Student: The site includes the methionine at the very tip of the target's chain. What protein is this, and what sits against it?

Tutor: It is L-fuculose phosphate aldolase from Thermococci, and a 72-residue minibinder lays two helices against it. Every structure and every effect on binding here comes from computation, not experiment.

Student: So these are the sequences.

Target: MRTAKAQLVKYSRKAHERGLTAAFGGNLSIRVGDLVFIKATGSVMDEMTPEQVAVVALDGRQISGVKPSSEYRLHLAVYRERPDVKAIAHLHPPYSIVASALLTGELPILTPEAEIYLGKIPIAPFRPAGTEELAEVVAEKIREADAVLMERHGIVTVGRSLREAFYKAELVEESAKLWYLSRK

Starting binder: MSREELERRKLEEQAETLVISIGEAIEDIGSVIEEYESGEINLKQFKILLTNYLKFIRETAAQLKEVLRKLS

Folding the sequences together gives this model.
């Protein structure tokens, strides 16, 4: 478990450093077979430790004594929908949140790199955080996308590794920033 | 960079990621054995973790094989 926990710590701190989330916002996960390694409830992204990693089965059973993030249902729903996905980043980047409030449908992509790595970036309708309703609408959008904006909330990106999911999150925020700047 | 070059770069990066992930999973199996031997985890947890790391390696190797086919 050492490398999986180390990656969660590394990218959680990196997400905060890069302005992709605030102190209490966001949660990352890694899938290992039918197990999900996810940020613990009440942990802070900038100060995360390996002991603040929960282990939950895809069926919802808690394997570890550490309780998972209140948003773990979102991660489980995405993994069930996408068997090829090994990591998820759920973050609160500001340009992406603004775009999710001002647009409907999807975020326009302005660069070839974002197009190749992300494809389309659909926008899921608003649902309250931590609910099954939110998990459902995100899972529906992730069927045919690797990135989803969540109306007035944040983003979800998926990858074969946490590094890939994180890189896609950076591309989403860059795409949202470029879209915002192109409006003027 | 052309679209074709970007697609190839994406596939090459995916292959590298999958190889690294297999290596990390093998290292993590080592740490799971250490945790069991030290009593940090019980036999039930040890079996669950080891079973899922083996599943992960199998799935990841299959994905790598697919990526390599697309590169050829």
């Amino acid at each position: 478990m050492r490398t999986a926990k180390a990656q969660l710590v590394k990218y959680s701190r990196k997400a905060h450093e890069r302005g992709l989330t605030a102190a209490f916002g966001g949660n990352l996960s890694i899938r290992v077979g039918d197990l999900v390694f996810i940020k613990a409830t009440g942990s802070v992204m900038d100060e995360m430790t390996p002991e603040q990693v929960a282990v939950v089965a895809l069926d919802g059973r808690q394997i570890s004594g550490v309780k998972p993030s209140s948003e773990y249902r979102l991660h489980l729903a995405v993994y069930r929908e996408r068997p090829d996905v090994k990591a998820i980043a759920h973050l609160h980047p500001p340009y992406s949140i603004v775009a999710s409030a001002l647009l409907t449908g999807e975020l326009p992509i302005l660069t070839p790199e974002a197009e190749i790595y992300l494809g389309k970036i659909p926008i899921a309708p608003f649902r309250p955080a931590g609910t099954e309703e939110l998990a459902e609408v995100v899972a529906e959008k992730i069927r045919e996308a690797d990135a989803v904006l969540m109306e007035r909330h944040g983003i979800v990106t998926v990858g074969r590794s946490l590094r890939e999911a994180f890189y896609k999150a950076e591309l989403v925020e860059e795409s949202a920033k470029l879209w915002y700047l192109s409006r003027k | 960079m052309s679209r074709e070059e970007l697609e190839r770069r994406k596939l090459e990066e995916q292959a590298e990621t999958l190889v690294i992930s297999i290596g990390e999973a093998i290292e993590d199996i080592g740490s799971v054995i250490e945790e069991y031997e030290s009593g940090e985890i019980n036999l039930k947890q040890f079996k669950i973790l080891l079973t899922n790391y083996l599943k992960f390696i199998r799935e990841t190797a299959a994905q790598l094989k697919e990526v390599l086919r697309k590169l050829s």

The first round swaps Asp28→Tyr in the binder's first helix. Asp28 packs against target Met1 and Thr3, and hydrogen-bonds to Thr3 and the backbone from Met1 to Ala4. What happens?

Tutor: Predicted binding is much weaker, and no reliable pose emerges. Aspartate suits the exposed backbone NH groups where a target helix begins, and a bulky ring probably cannot cap them.

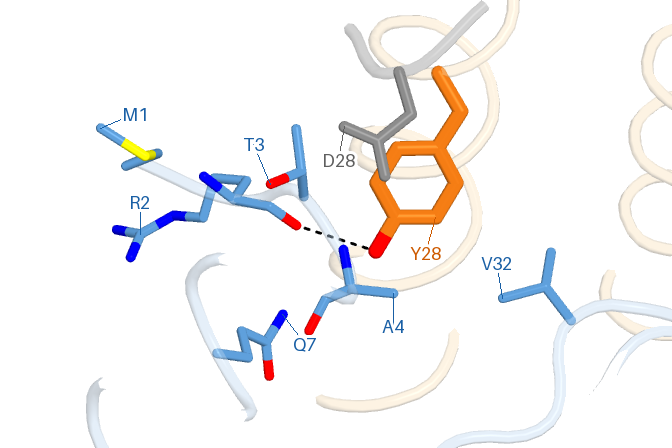
Binder Asp28→Tyr near target Met1, Arg2, Thr3 and Ala4, with the old side chain gray, the new one orange and target residues blue. In every panel, a dashed line is a polar contact in that particular model; the text counts only contacts that most of the models share.

Student: And Asp28→Val, at that same spot?

Tutor: This is expected to reduce affinity sharply. Valine keeps only the packing on target Met1, and binder Glu24 loses target Thr3 and Gln7. Its side chain cannot hydrogen-bond, so compactness alone seems insufficient.

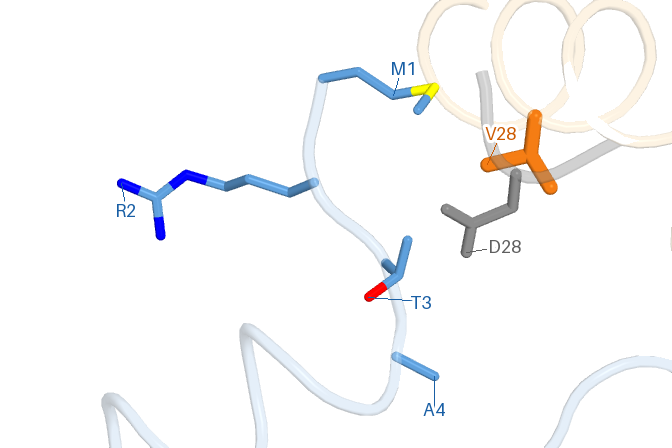
Binder Asp28→Val beside target Met1 to Ala4.

Student: In the second helix, take Tyr53→Trp with Gln63→Arg. Tyr53 rests on target Met1, Val32 and Phe37, while Gln63 hydrogen-bonds to the backbone of target Asp84.

Tutor: Together they give far weaker predicted binding. Tryptophan keeps the same partners, but arginine finds no stable one. The binder shifts, and its Arg3 loses target Glu115 and Ile116. The larger ring may displace it, though either swap could be responsible.

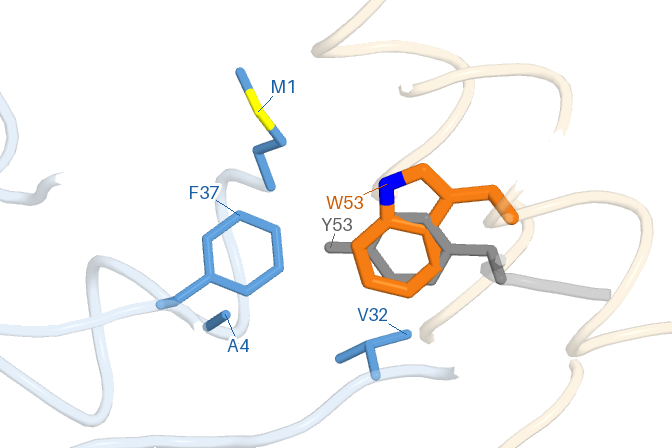
Binder Tyr53→Trp among target Met1, Ala4, Val32 and Phe37.

Student: What about Arg9→Glu, where the first helix forms a salt bridge with target Glu113?

Tutor: Predicted binding is weaker. The bridge disappears, and the glutamate only grazes target Tyr117. A negative charge probably suits this acidic patch poorly.

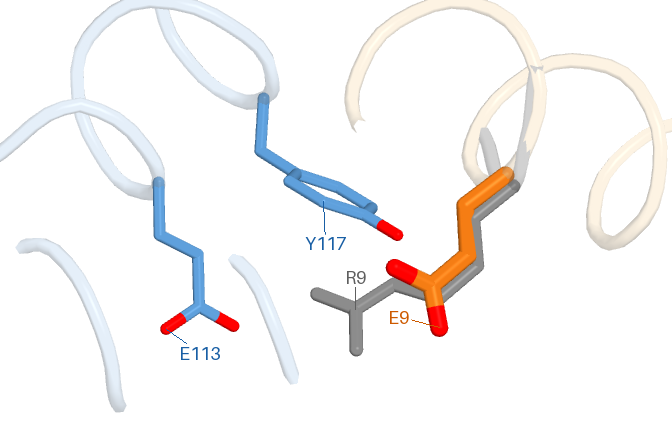
Binder Arg9→Glu near target Glu113 and Tyr117.

Student: Suppose Asp28→Glu comes with Lys55→Arg. Asp28 caps the target helix, and Lys55, in the binder's second helix, lies against target Gly33 and salt-bridges to Asp34.

Tutor: The pair is expected to reduce affinity greatly, leaving no trustworthy pose. Both charges survive, so geometry is the likely problem. Glutamate may be too long for the cap, but its effect cannot be separated from arginine's.

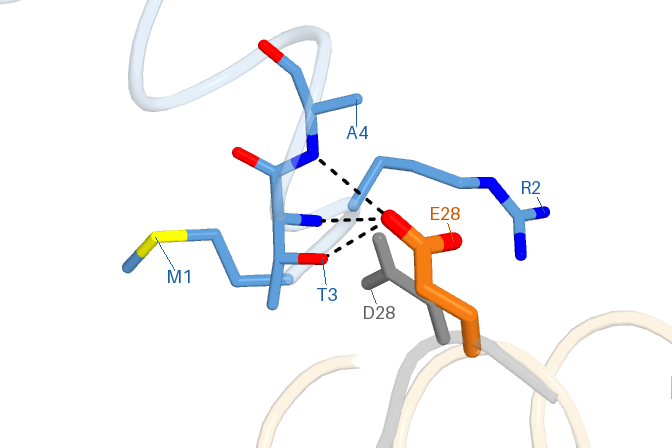
Binder Asp28→Glu beside target Met1 to Ala4.

Student: How do Thr17→Lys and Lys55→Leu fare together? Thr17, in the first helix, touches target Ser161, and Lys55 has that bridge to Asp34.

Tutor: Predicted binding is weaker. Neither new residue holds a steady contact, and binder Arg3 and Leu6 lose contacts, though Ile48 gains target Ile63. Leucine cannot pair with aspartate, and lysine may be unwelcome near target Arg160; either could contribute.

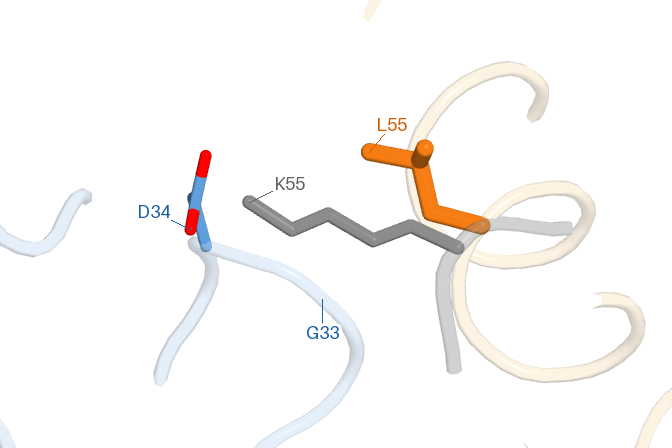
Binder Lys55→Leu near target Gly33 and Asp34.

Student: Glu35, in the binder's first helix, only brushes target Met1. What does Glu35→Ser do?

Tutor: Predicted binding is essentially unchanged. Serine also just brushes Met1, while binder Asp28 and Tyr53 gain hydrogen bonds to its backbone. The charge appears dispensable, but the starting design stays the best so far.

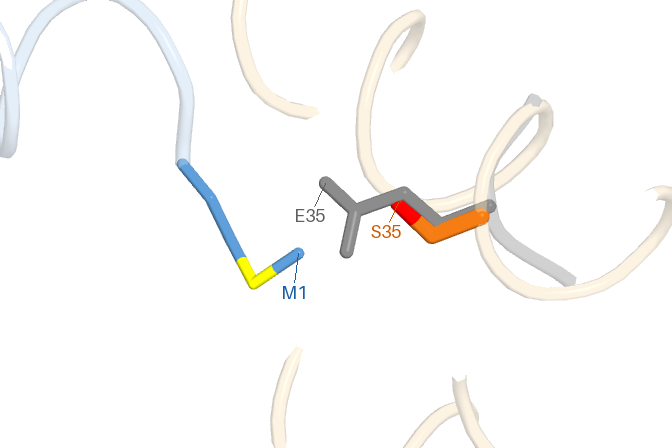
Binder Glu35→Ser beside target Met1.

Student: And Glu35→Ile, at the same light contact?

Tutor: Here predicted binding is much weaker, with no dependable pose. The contacts don't explain it. Perhaps this edge tolerates polar side chains but not a branched, hydrophobic one.

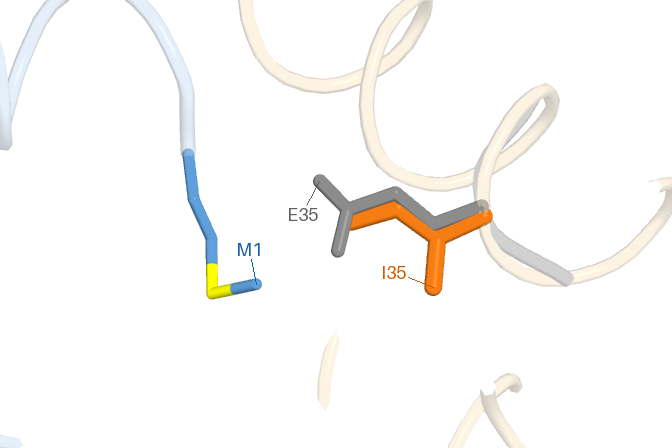
Binder Glu35→Ile near target Met1, laid onto the earlier design's pose.

Student: Then Glu24→Arg, also in the first helix? Glu24 packs on target Thr3, hydrogen-bonds to it through the binder backbone, and also bonds to target Gln7.

Tutor: Expect a large reduction in affinity; the model cannot place the binder with confidence. The start of a helix tends to favor negative charge, so a long, positive side chain may be mismatched there.

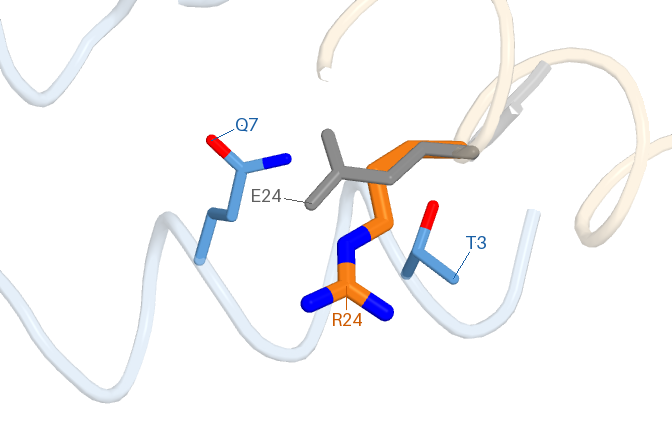
Binder Glu24→Arg near target Thr3 and Gln7, laid onto the earlier design's pose.

Student: Earlier in that helix, Gln14 scarcely reaches target Arg160 and Glu164. What comes of Gln14→Glu?

Tutor: Expected affinity stays about level. Glutamate forms a salt bridge with Arg160 but sits close to the like-charged Glu164, so attraction and repulsion may cancel.

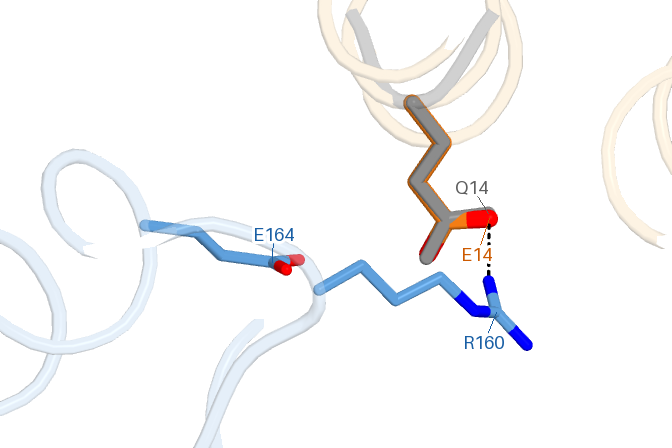
Binder Gln14→Glu near target Arg160 and Glu164.

Student: One turn along, Leu18 packs against target Arg160. What about Leu18→Asn?

Tutor: Predicted binding is stronger, making this the best design so far, and later rounds build on it. Asparagine makes only faint contact with Arg160, and binder Glu24 loses its bond to target Gln7, so the contacts don't explain the gain. A small polar group may simply suit this charged neighborhood better.

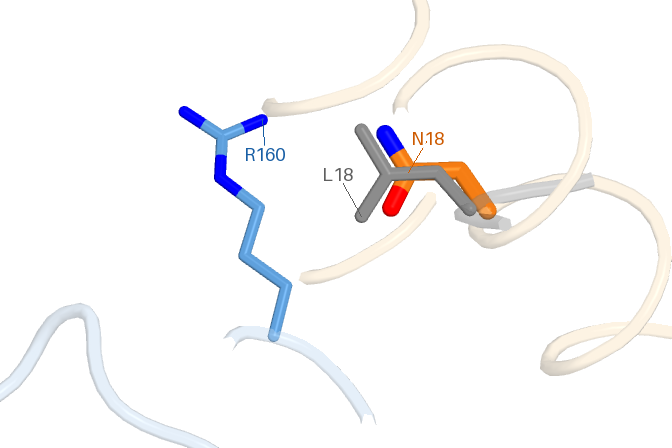
Binder Leu18→Asn beside target Arg160.

Student: Binder Val32, in the first helix, lightly touches target Met1. How does Val32→Met compare?

Tutor: It leaves predicted binding about the same and is not kept. Methionine does pack on Met1, but binder Ser31 loses its hydrogen bonds to the target backbone and Glu27 loses target Thr3, possibly offsetting that.

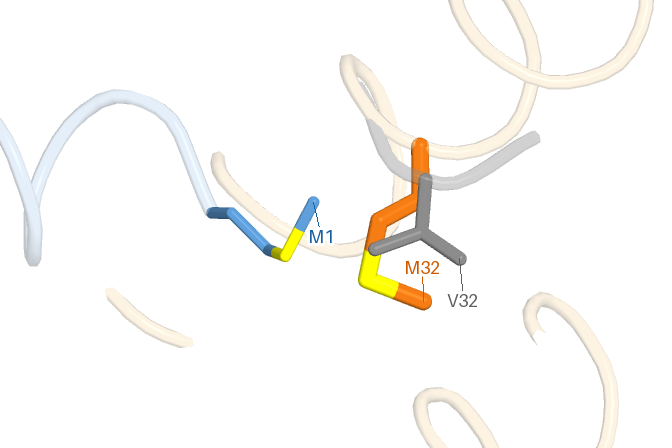
Binder Val32→Met beside target Met1.

Student: And Tyr53→Asp, where the ring lies on target Met1, Val32 and Phe37?

Tutor: Predicted binding is far weaker, and no convincing pose remains. A short, charged side chain probably leaves this hydrophobic patch unfilled and is costly to bury.

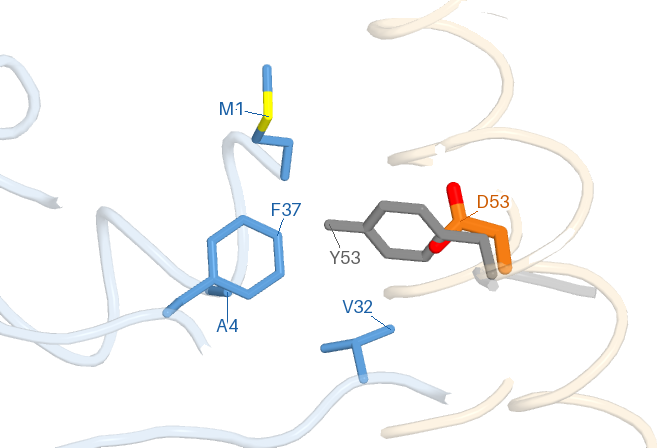
Binder Tyr53→Asp among target Met1, Ala4, Val32 and Phe37.

Student: Consider Arg3→His with Ser31→Pro, both in the first helix. Arg3 salt-bridges to target Glu115 and packs on Ile116; Ser31 touches target Arg2 and hydrogen-bonds to the backbone of Met1 and Arg2.

Tutor: The combination is expected to reduce affinity substantially. Histidine loses the bridge and only skims Ile116. Proline still touches Arg2 but loses the hydrogen bonds and may distort the helix. Binder Asp28 also loses target Ala4. Neither swap can be singled out.

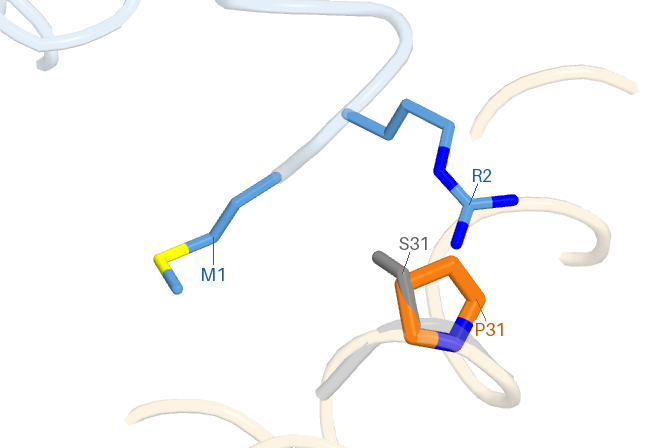
Binder Ser31→Pro beside target Met1 and Arg2.

Student: What about Glu13→Phe with Val67→Thr? Glu13, in the first helix, hydrogen-bonds to target Tyr117, and Val67, in the second, hardly touches target Arg160.

Tutor: They are expected to enhance affinity, and both join Asn18 in the best design so far. Phenylalanine packs on target Arg163 and Glu164, and threonine hydrogen-bonds to Arg160. Binder Asn18 and Gln14 gain hydrogen bonds to Arg160 and Glu164 respectively, although Arg9 loses its salt bridge. The ring may cover the long side-chain stems while polar groups meet their charged tips, but credit belongs to the pair.

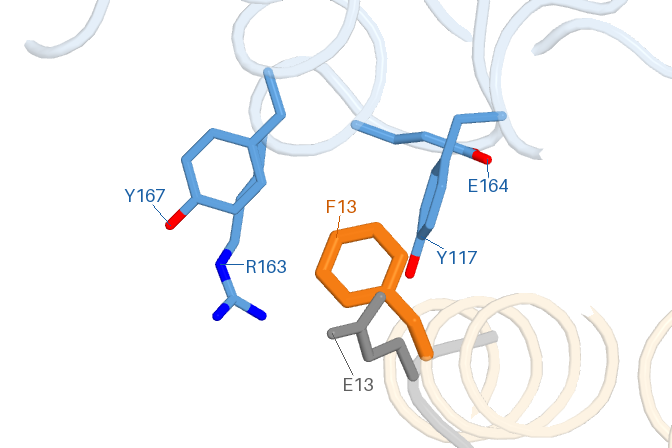
Binder Glu13→Phe near target Tyr117, Arg163, Glu164 and Tyr167.

Student: Now take Glu34→Gln with Asn52→Ala. Glu34, in the first helix, salt-bridges to target Arg2. Asn52, in the second, packs on target Gly33 and Leu35 and hydrogen-bonds to the backbone of Asp34.

Tutor: Predicted binding hardly moves, and neither is carried forward. Glutamine hydrogen-bonds to Arg2, and alanine packs on target Val32 and Leu35. These contacts may stand in for the old ones.

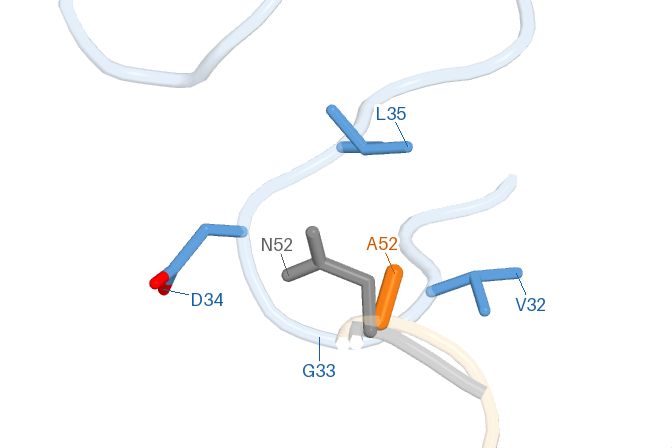
Binder Asn52→Ala near target Val32, Gly33, Asp34 and Leu35.

Student: And Ile48→Val, where the second helix rests on target Leu35?

Tutor: Expected affinity is similar, so isoleucine stays. Valine still packs on Leu35, suggesting that the extra carbon adds little.

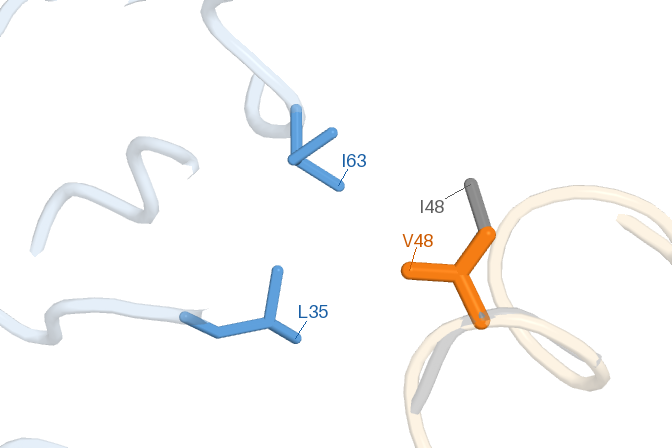
Binder Ile48→Val near target Leu35 and Ile63.

Student: Which design is best overall?

Tutor: The one carrying Glu13→Phe, Leu18→Asn and Val67→Thr. Its predicted binding is much stronger than the starting design's, and its interface is modelled with confidence.

Final binder: MSREELERRKLEFQAETNVISIGEAIEDIGSVIEEYESGEINLKQFKILLTNYLKFIRETAAQLKETLRKLS

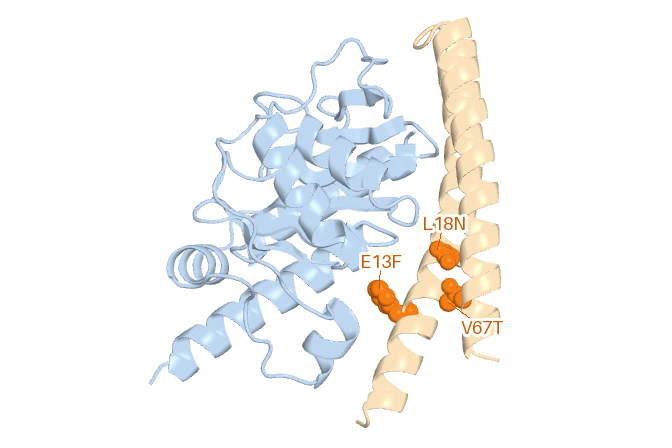
The final complex, with the target pale blue, the binder pale orange and the side chains that differ from the start as orange spheres.

Student: So what does this target want from a binder?

Tutor: The predictions favor a close fit around the target's N-terminus: aspartate at binder position 28 to cap the helix, glutamate at 24 beside it, and tyrosine at 53 against target Met1, Val32 and Phe37. They also support keeping binder Arg3, Ser31 and Lys55, though these change only in paired swaps.

Around target Arg160, Arg163 and Glu164, they favor small, neutral, polar side chains at binder 18 and 67 and an aromatic ring at 13, with 13 and 67 supported only together. Binder positions 14, 32, 34, 48 and 52 show some latitude.

They argue against replacing Asp28, putting arginine at 24, placing acids at 9 or 53, or using isoleucine at 35, and proline within the first helix looks risky.